# Designing a helical minibinder against protein piccolo

The starting design is an 80-residue minibinder that lays two helices across a patch of strands and loops on protein piccolo.

Target sequence: MGEIKIALKKEIKTEGDQLVLEILQCRNITYKFKSPDHLPDLYVKLYVVNIATQKRIIKKKTRVCRHDREPSFNETFRFCMNPAGHSLQLFLVSNAGKFVKKTLIGEAYVWLDKVDLRKRVVSWHKLLASTAQIHS

Starting binder sequence: NNMSNKEMFFYLRSKIARKLTRLYEIAQEKGDEKGLRRLAAILKRLRGFYKKVKGYSKKNVAFLRQILKDLDEAEKEILQ

In silico complex, binder last:
């Protein structure tokens, strides 16, 4: 369904570790919108998830990027947490307007134990069709 | 092995988490989109279970055993 670009690092502060997440941009969005010329309003919904329990311990959203099939969010989130044993769950969502059902475009998972958080790591992650297995 | 249901539950939970982490990394590095979707489907079932689970019954342990079995099957396909 396309790709999402993020940046990750850990900052060590006197009050404890801080996970820094930047939601940068999306590209190659292949979701079938209402028409080929439709320019969607898109945002990213994200969760920080404890891998062992699958509990969503943090929920955040980017602002909406309007009328853009390749949105650039460039939004920074900071979390006071130890990233060990956690993952990110990212959802690209189409916002059709107030009081209208939102459409899930795709999802990505990032396993924080597999990222070298000592430096700023920038990477593209594939957006998967979130319901393809369930619909079949 | 004479582990209690509670001990087995936490043992399986830990083993599942480690295997999910490893398999997702491998599938991602290979660009294995089918493998990634299969792992995501297993993850969704697991998350739904954890939201509803109460206690450490034999039935709840059996669910985690099935999840681990499903991960072992996904592993065979991802490692092909």
């Amino acid at each position: 369904m396309g790709e999402i670009k993020i940046a990750l690092k850990k900052e060590i502060k006197t009050e404890g570790d801080q996970l820094v997440l930047e939601i940068l941009q999306c590209r190659n969005i292949t979701y079938k919108f209402k028409s080929p010329d439709h320019l969607p309003d898109l945002y990213v919904k994200l969760y920080v998830v404890n891998i062992a329990t699958q509990k969503r311990i943090i929920k955040k959203k980017t602002r909406v990027c309007r009328h853009d099939r390749e949105p650039s969010f460039n939004e920074t989130f900071r979390f006071c947490m130890n990233p060990a044993g956690h993952s990110l769950q990212l959802f690209l969502v189409s916002n059709a307007g107030k009081f209208v059902k939102k459409t899930l475009i795709g999802e990505a998972y990032v396993w924080l134990d597999k990222v070298d958080l000592r430096k700023r790591v920038v990477s593209w992650h594939k957006l998967l069709a979130s319901t393809a297995q369930i619909h079949s | 092995n004479n582990m209690s249901n509670k001990e087995m539950f936490f043992y399986l939970r830990s083993k599942i988490a480690r295997k999910l982490t490893r398999l997702y990394e491998i599938a991602q590095e290979k660009g294995d989109e089918k493998g990634l979707r299969r792992l995501a489907a297993i993850l969704k079932r697991l998350r739904g279970f954890y939201k509803k689970v109460k206690g450490y019954s034999k039935k709840n342990v059996a669910f985690l055993r099935q999840i681990l079995k499903d991960l072992d099957e996904a592993e065979k396909e991802i490692l092909q």

All structures and effects on binding described here are computed, and none is measured.

On the binder's helix 1, Arg13 and Ala17 meet the target's loop residues Ala52 and Ile51, while Thr21, Tyr24 and Glu25 cover target Tyr109, Trp111 and Lys114. Helix 2 runs from target Leu128, past the strand bearing Glu107 and Tyr109, to the loop residues Thr53, Gln54 and Arg56. Each trial changes the binder and is compared with the best design so far.

## The target's loop and the edges of the site

Trial 1 makes the changes Arg13→Met/Ala41→Ser. Arg13 rests against target Ala52, and Ala41 in helix 2 has no lasting contact with the target. The variant is a poorer predicted binder and cannot be placed reliably. Losing a polar tip beside the loop may matter, as may serine's lower helix propensity, but the two effects cannot be separated.

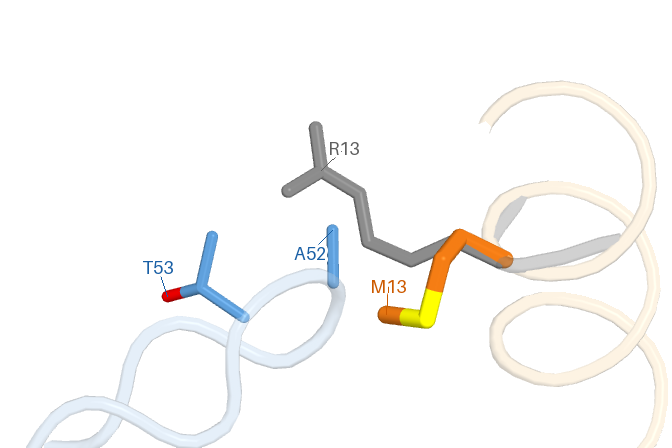
Arg13→Met, overlaid on the earlier pose near target Ala52 and Thr53, with the old side chain gray, the new one orange and target residues blue. Dashes in these pictures mark polar contacts in a single prediction; the discussion ignores those that don't recur across predictions.

Trial 2 tests Glu25→Asp/Arg37→Asn. Glu25 forms a salt bridge with target Lys114, and Arg37 in helix 2 grazes target Leu128. Predicted binding is essentially unchanged, and the starting design stays. The shorter Asp25 still touches Lys114 but loses the bridge, while Asn37 brushes target Leu128 and Ala129. This suggests that the bridge contributes little.

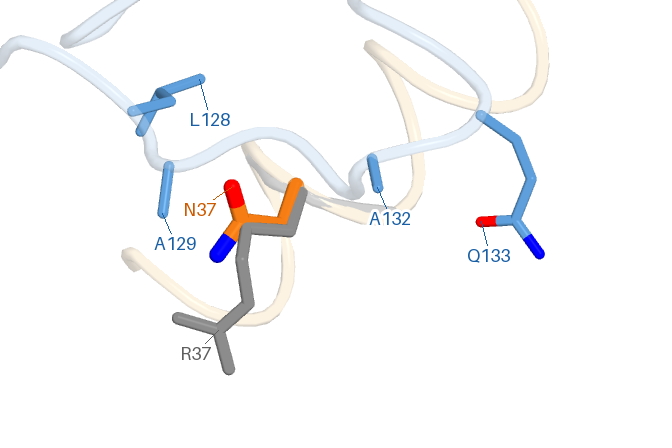
Arg37→Asn beside target Leu128, Ala129, Ala132 and Gln133.

In trial 3 the change is Arg47→Asp. Arg47 lies along target Gln54 and Arg56, its positive charge close to that of Arg56. The calculation strongly disfavors the change and finds no dependable binding mode. Although an acid looks like a natural partner for Arg56, aspartate is short and a poor helix former. The contact made by arginine's long chain probably outweighs the repulsion.

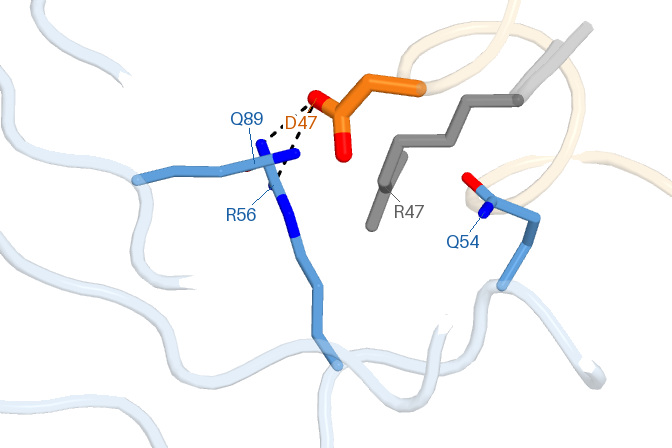
Arg47→Asp with target Gln54, Arg56 and Gln89.

Trial 4 combines Arg13→Gln/Leu43→Met. Arg13 touches target Ala52, and Leu43 sits between target Gln54 and Tyr109. The modelled interaction gets stronger, and both changes are carried forward. The new residues keep the same partners, but the binder shifts: Thr21 leaves target Lys114, Ala40 draws back from Tyr109, and Gln28 loses a hydrogen bond to target His125. Flexible methionine may allow a better fit, though Gln13 could equally be responsible.

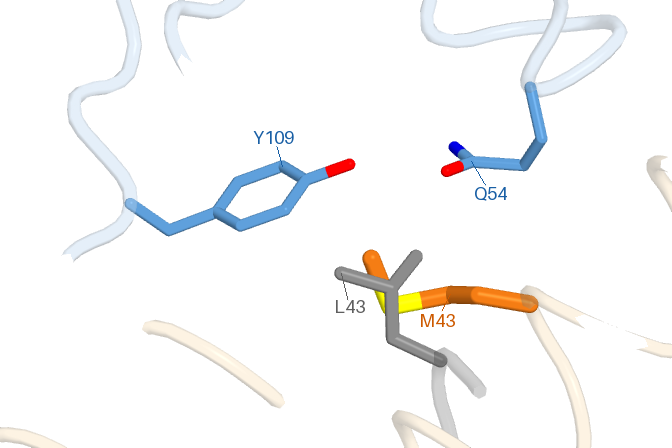
Leu43→Met with target Gln54 and Tyr109.

## Along helix 2

Trial 5 introduces Glu33→Lys/Leu46→Tyr at opposite ends of the helix's contact face. Glu33 skims target Leu128, and Leu46 leans on target Gln54. The pair is computed to be highly unfavorable, leaving the binder's position uncertain. Tyrosine may crowd the loop, or Lys33 may be repelled by nearby target Lys126.

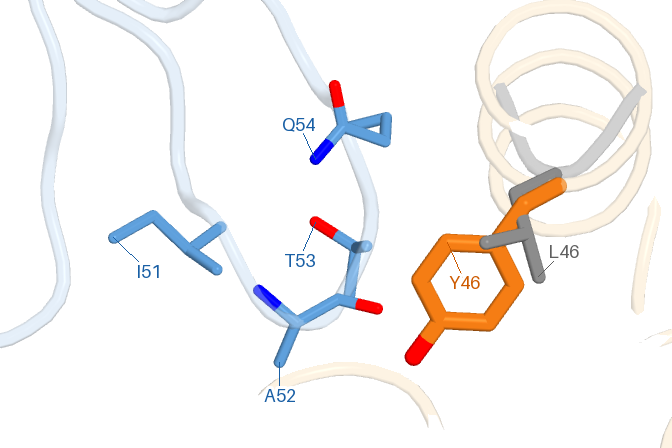
Leu46→Tyr, overlaid on the earlier pose beside target Ile51, Ala52, Thr53 and Gln54.

Trial 6 makes Leu36→Val/Arg47→Glu. Leu36 contacts target Leu128, and Arg47 contacts target Gln54 and Arg56. The result is a much poorer predicted binder with no well-defined placement. It agrees with trial 3 in suggesting that an acid cannot replace Arg47, although the shorter, β-branched Val36 may share the blame.

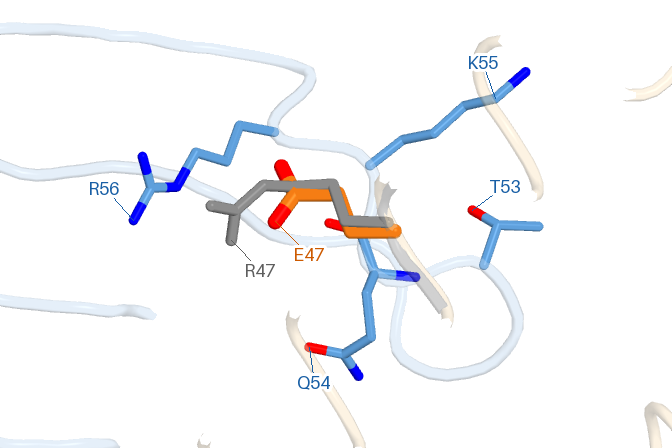
Arg47→Glu, overlaid on the earlier pose with target Thr53, Gln54, Lys55 and Arg56.

## The aromatic patch and its neighbors

Trial 7 removes a single hydroxyl group with Tyr24→Phe. The old ring lies against target Tyr109 and Trp111. This change is favored by the calculation and joins the best design so far. Phe24 keeps both partners, so the ring appears to be what counts. A hydroxyl with no hydrogen bond to the target may simply be costly to bury here.

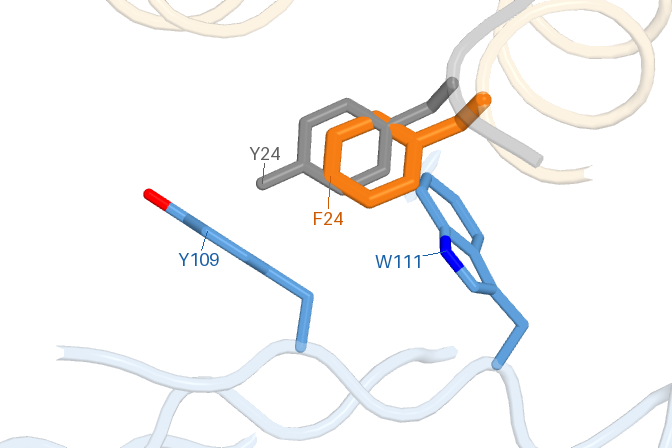
Tyr24→Phe against target Tyr109 and Trp111.

Trial 8 tests Glu33→Met/Arg37→Asn. Glu33 now rests on target Leu128, and Arg37 lightly touches target Ala129 and Thr131. The modelled interaction weakens. Met33 keeps the Leu128 contact and Asn37 settles against Thr131, so the contacts offer no clear explanation. Since Asn37 was tolerated in trial 2, the lost charge at position 33 is a possible cause.

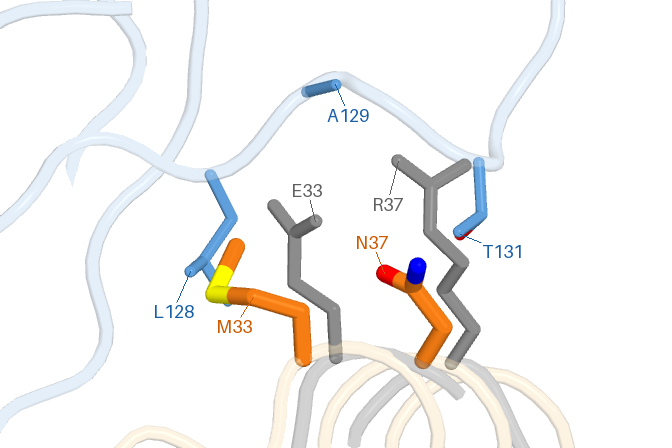
Glu33→Met/Arg37→Asn near target Leu128, Ala129 and Thr131.

Trial 9 applies Phe24→Val/Met43→Gly. Phe24 covers target Tyr109 and Trp111, while Met43 spans target Gln54 and Tyr109. Together the changes are expected to hurt severely, and no trustworthy complex emerges. Both remove hydrophobic bulk from the center of the interface, and glycine may also loosen helix 2.

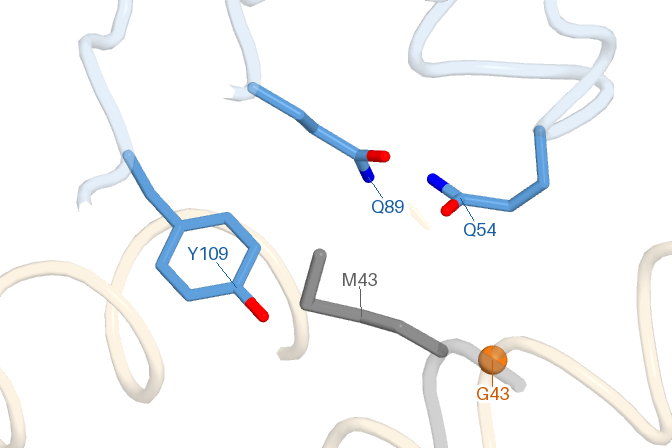
Met43→Gly with target Gln54, Gln89 and Tyr109.

## Helix 1 beside the target's Ala52

Trial 10 changes only Gln13→Trp, at the residue touching target Ala52. This is a far poorer predicted binder, and its placement is unresolved. The large, rigid indole probably cannot be accommodated beside the loop.

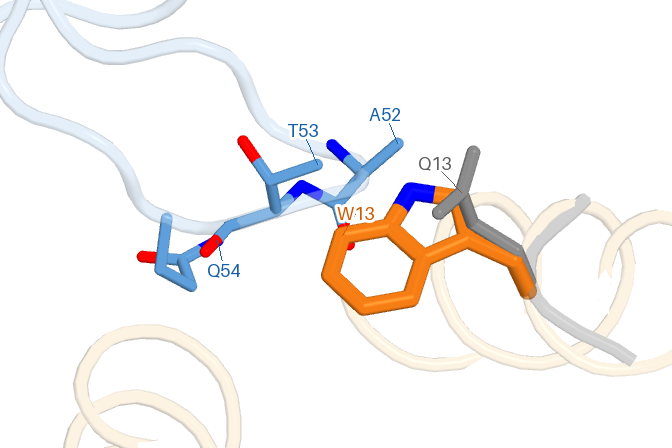
Gln13→Trp, overlaid on the earlier pose near target Ala52, Thr53 and Gln54.

Trial 11 alters the same Ala52 contact with Gln13→Asp. The calculation strongly disfavors it and again yields no reliable arrangement. Aspartate may be too short, or its charge poorly suited to this spot. Taken with the arginine, methionine and tryptophan variants, this suggests that position 13 prefers a flexible side chain with some reach and a polar, non-acidic tip.

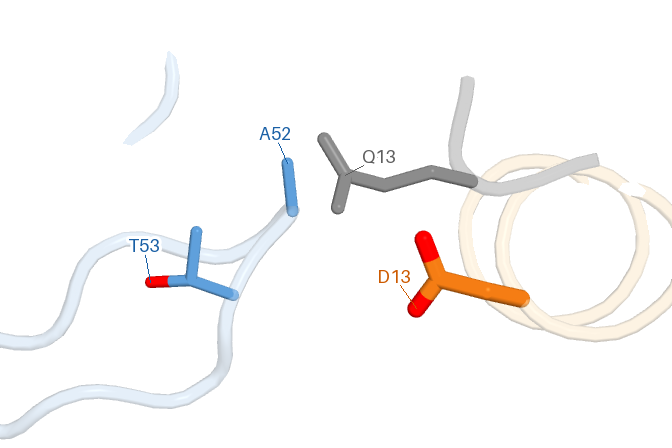
Gln13→Asp near target Ala52 and Thr53.

## The strands from the target's Glu107 to Leu128

Trial 12 makes Ala40→Val, where the alanine only just reaches target Tyr109. The change is computed to be favorable and is kept. Val40 makes firm contact with the ring, probably filling a small gap. Elsewhere, Ala17 gains contact with target Ile51, Arg37 hydrogen-bonds to the backbone of target Ala129, and Lys44 forms a salt bridge with target Glu107, consistent with a snugger fit overall.

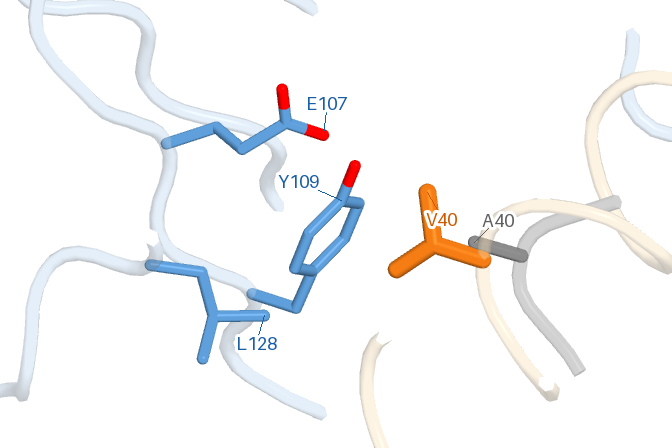
Ala40→Val with target Glu107, Tyr109 and Leu128.

Trial 13 tries Leu36→Met at the contact with target Leu128. The modelled interaction is about as strong as before, so Leu36 stays. Met36 holds the contact and Glu33 also reaches Leu128, but Gln28 and Arg37 lose hydrogen bonds to the backbones of target Tyr109 and Ala129, respectively. Either hydrophobic side chain seems adequate here.

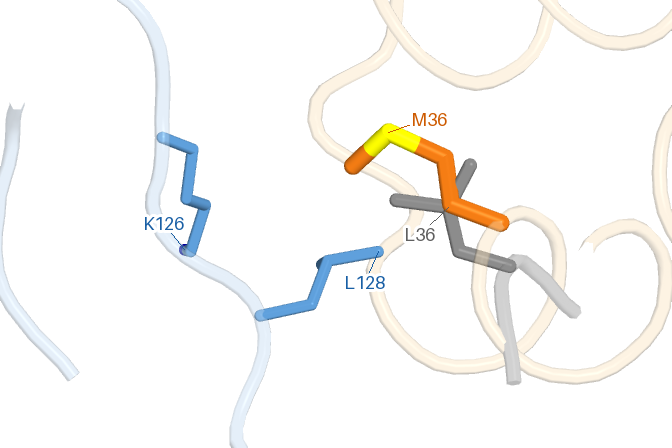
Leu36→Met beside target Lys126 and Leu128.

Trial 14 pairs Gln28→Trp/Lys44→Arg. Gln28 in helix 1 hydrogen-bonds to the backbone of target Tyr109, and Lys44 bridges to target Glu107. The pair is disfavored by the calculation. Arg44 keeps the salt bridge, Trp28 trades the hydrogen bond for contact with target Lys126, and Glu33 gains contact with target Leu128. A bulky ring may fit this edge poorly, but neither change is tested alone.

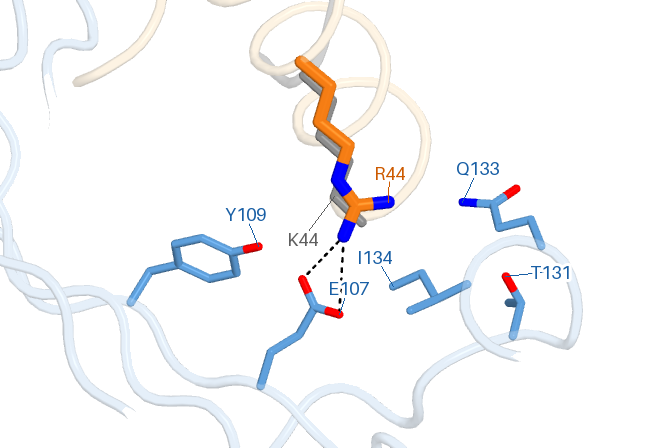
Lys44→Arg with target Glu107, Tyr109, Thr131, Gln133 and Ile134.

Trial 15 makes Gln28→Arg/Glu29→Lys. Gln28 has its hydrogen bond to the target's Tyr109 backbone, while Glu29 makes no persistent contact. The variant is a better predicted binder and becomes the best design so far. Neither new residue holds onto the target, and Glu25 loses its salt bridge with target Lys114, so the contacts do not account for the gain. It does suggest that the Gln28 hydrogen bond is dispensable and is unlikely to be the whole explanation for trial 14.

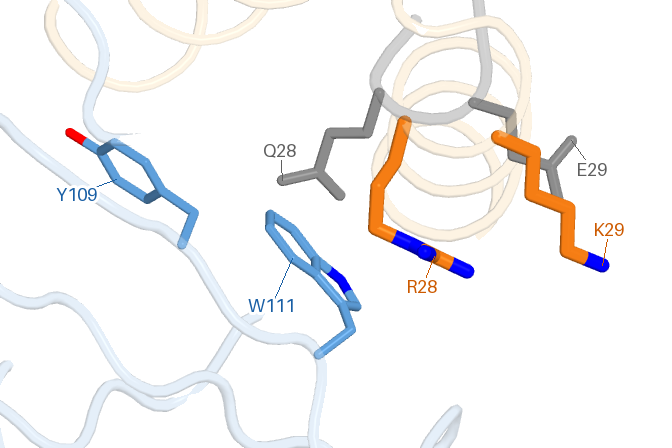
Gln28→Arg/Glu29→Lys near target Tyr109 and Trp111.

## Charged and polar contacts around the center

Trial 16 introduces Lys44→Glu/Tyr50→Phe. Lys44 pairs with target Glu107, while Tyr50 lies over target Thr53 and Gln54 and hydrogen-bonds to the backbone of target Ala52. The modelled interaction becomes much weaker. The binder adopts a different pose, with Glu44 disengaged and Phe50 against target Trp111. Charge reversal opposite Glu107 and loss of the hydroxyl could each dislodge it. Unlike Tyr24, this tyrosine had a hydrogen bond to the target to lose.

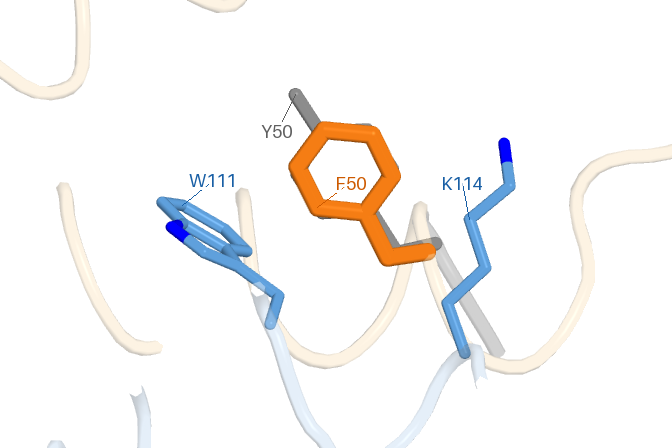
Tyr50→Phe near target Trp111 and Lys114, with the old binder overlaid on the new pose.

Trial 17 tests Glu25→Gln/Glu33→Leu. Glu25 touches target Lys114, and Glu33 now contacts target Leu128 and forms a salt bridge with target Lys126. These changes are expected to hurt greatly. The binder sits differently, with Gln25 grazing target Arg56 and Leu33 off the interface. Removing two acids may cost it the attraction of those lysines. Every replacement of Glu33 has come in a poorer predicted binder, though always alongside another change.

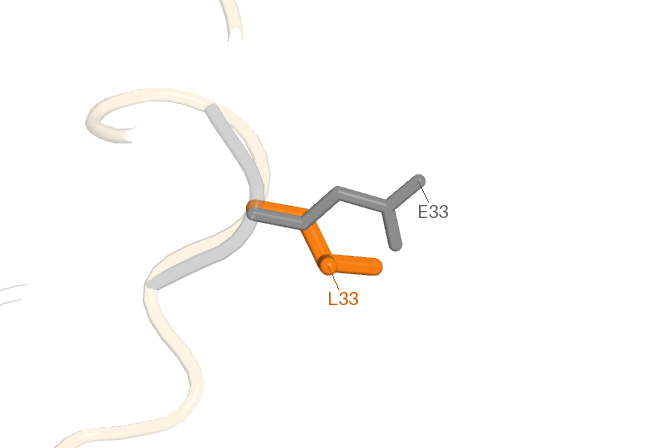
Glu33→Leu, with the old binder overlaid on the new pose and no target residue close enough to draw.

Trial 18 combines Val40→Arg/Arg47→Asp. Val40 sits against target Tyr109, and Arg47 against target Gln54 and Arg56. The outcome is computed to be very unfavorable, with no convincing placement. Asp47 alone was strongly disfavored in trial 3, so the cost of Arg40 is unknown, though a long charged chain seems ill suited to valine's compact site.

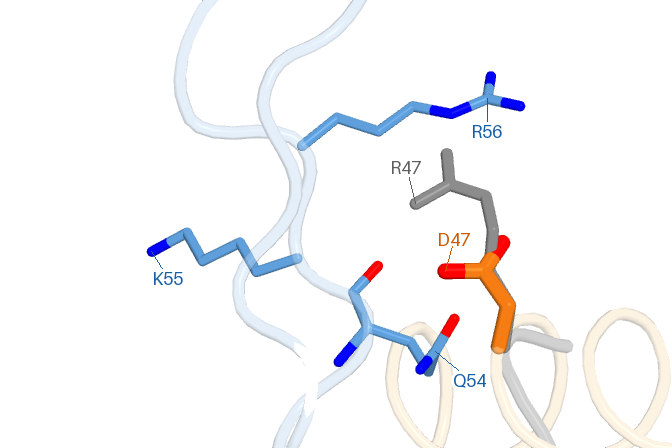
Arg47→Asp, overlaid on the earlier pose with target Gln54, Lys55 and Arg56.

## What the target asks of a binder

The best design overall comes from trial 15 and carries Arg13→Gln/Tyr24→Phe/Gln28→Arg/Glu29→Lys/Ala40→Val/Leu43→Met. It is a far better predicted binder than the starting design, and its interface is modelled with confidence.

Final binder sequence: NNMSNKEMFFYLQSKIARKLTRLFEIARKKGDEKGLRRLVAIMKRLRGFYKKVKGYSKKNVAFLRQILKDLDEAEKEILQ

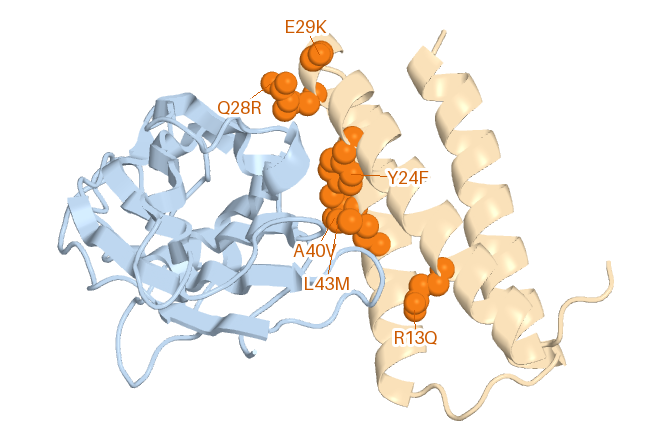
The final complex, with the target pale blue, the binder pale orange and side chains that differ from the start as orange spheres.

The predictions favor a hydrophobic center over target Tyr109 and Trp111, built from the binder's Phe24, compact Val40 and flexible Met43. Binder Thr21 adds a hydrogen bond to Trp111, and leucine or methionine at position 36 covers target Leu128.

Along the target's Ile51–Arg56 loop, they favor keeping the binder's Gln13, Ala17, Leu46, Arg47 and Tyr50, including the tyrosine's hydrogen bond to the target backbone. At the rim, they favor an acid at binder position 33 facing target Lys126 and a basic residue at 44 facing target Glu107, although this evidence comes from paired changes. The salt bridge to target Lys114 appears optional, and the binder's Arg28/Lys29 pair is expected to help without steady contact.

The clearest changes to avoid are tryptophan or aspartate at binder position 13 and an acid at 47, despite the neighboring target Arg56. The predictions also argue against shrinking positions 24 and 43 together and, less directly, against extra bulk at 46.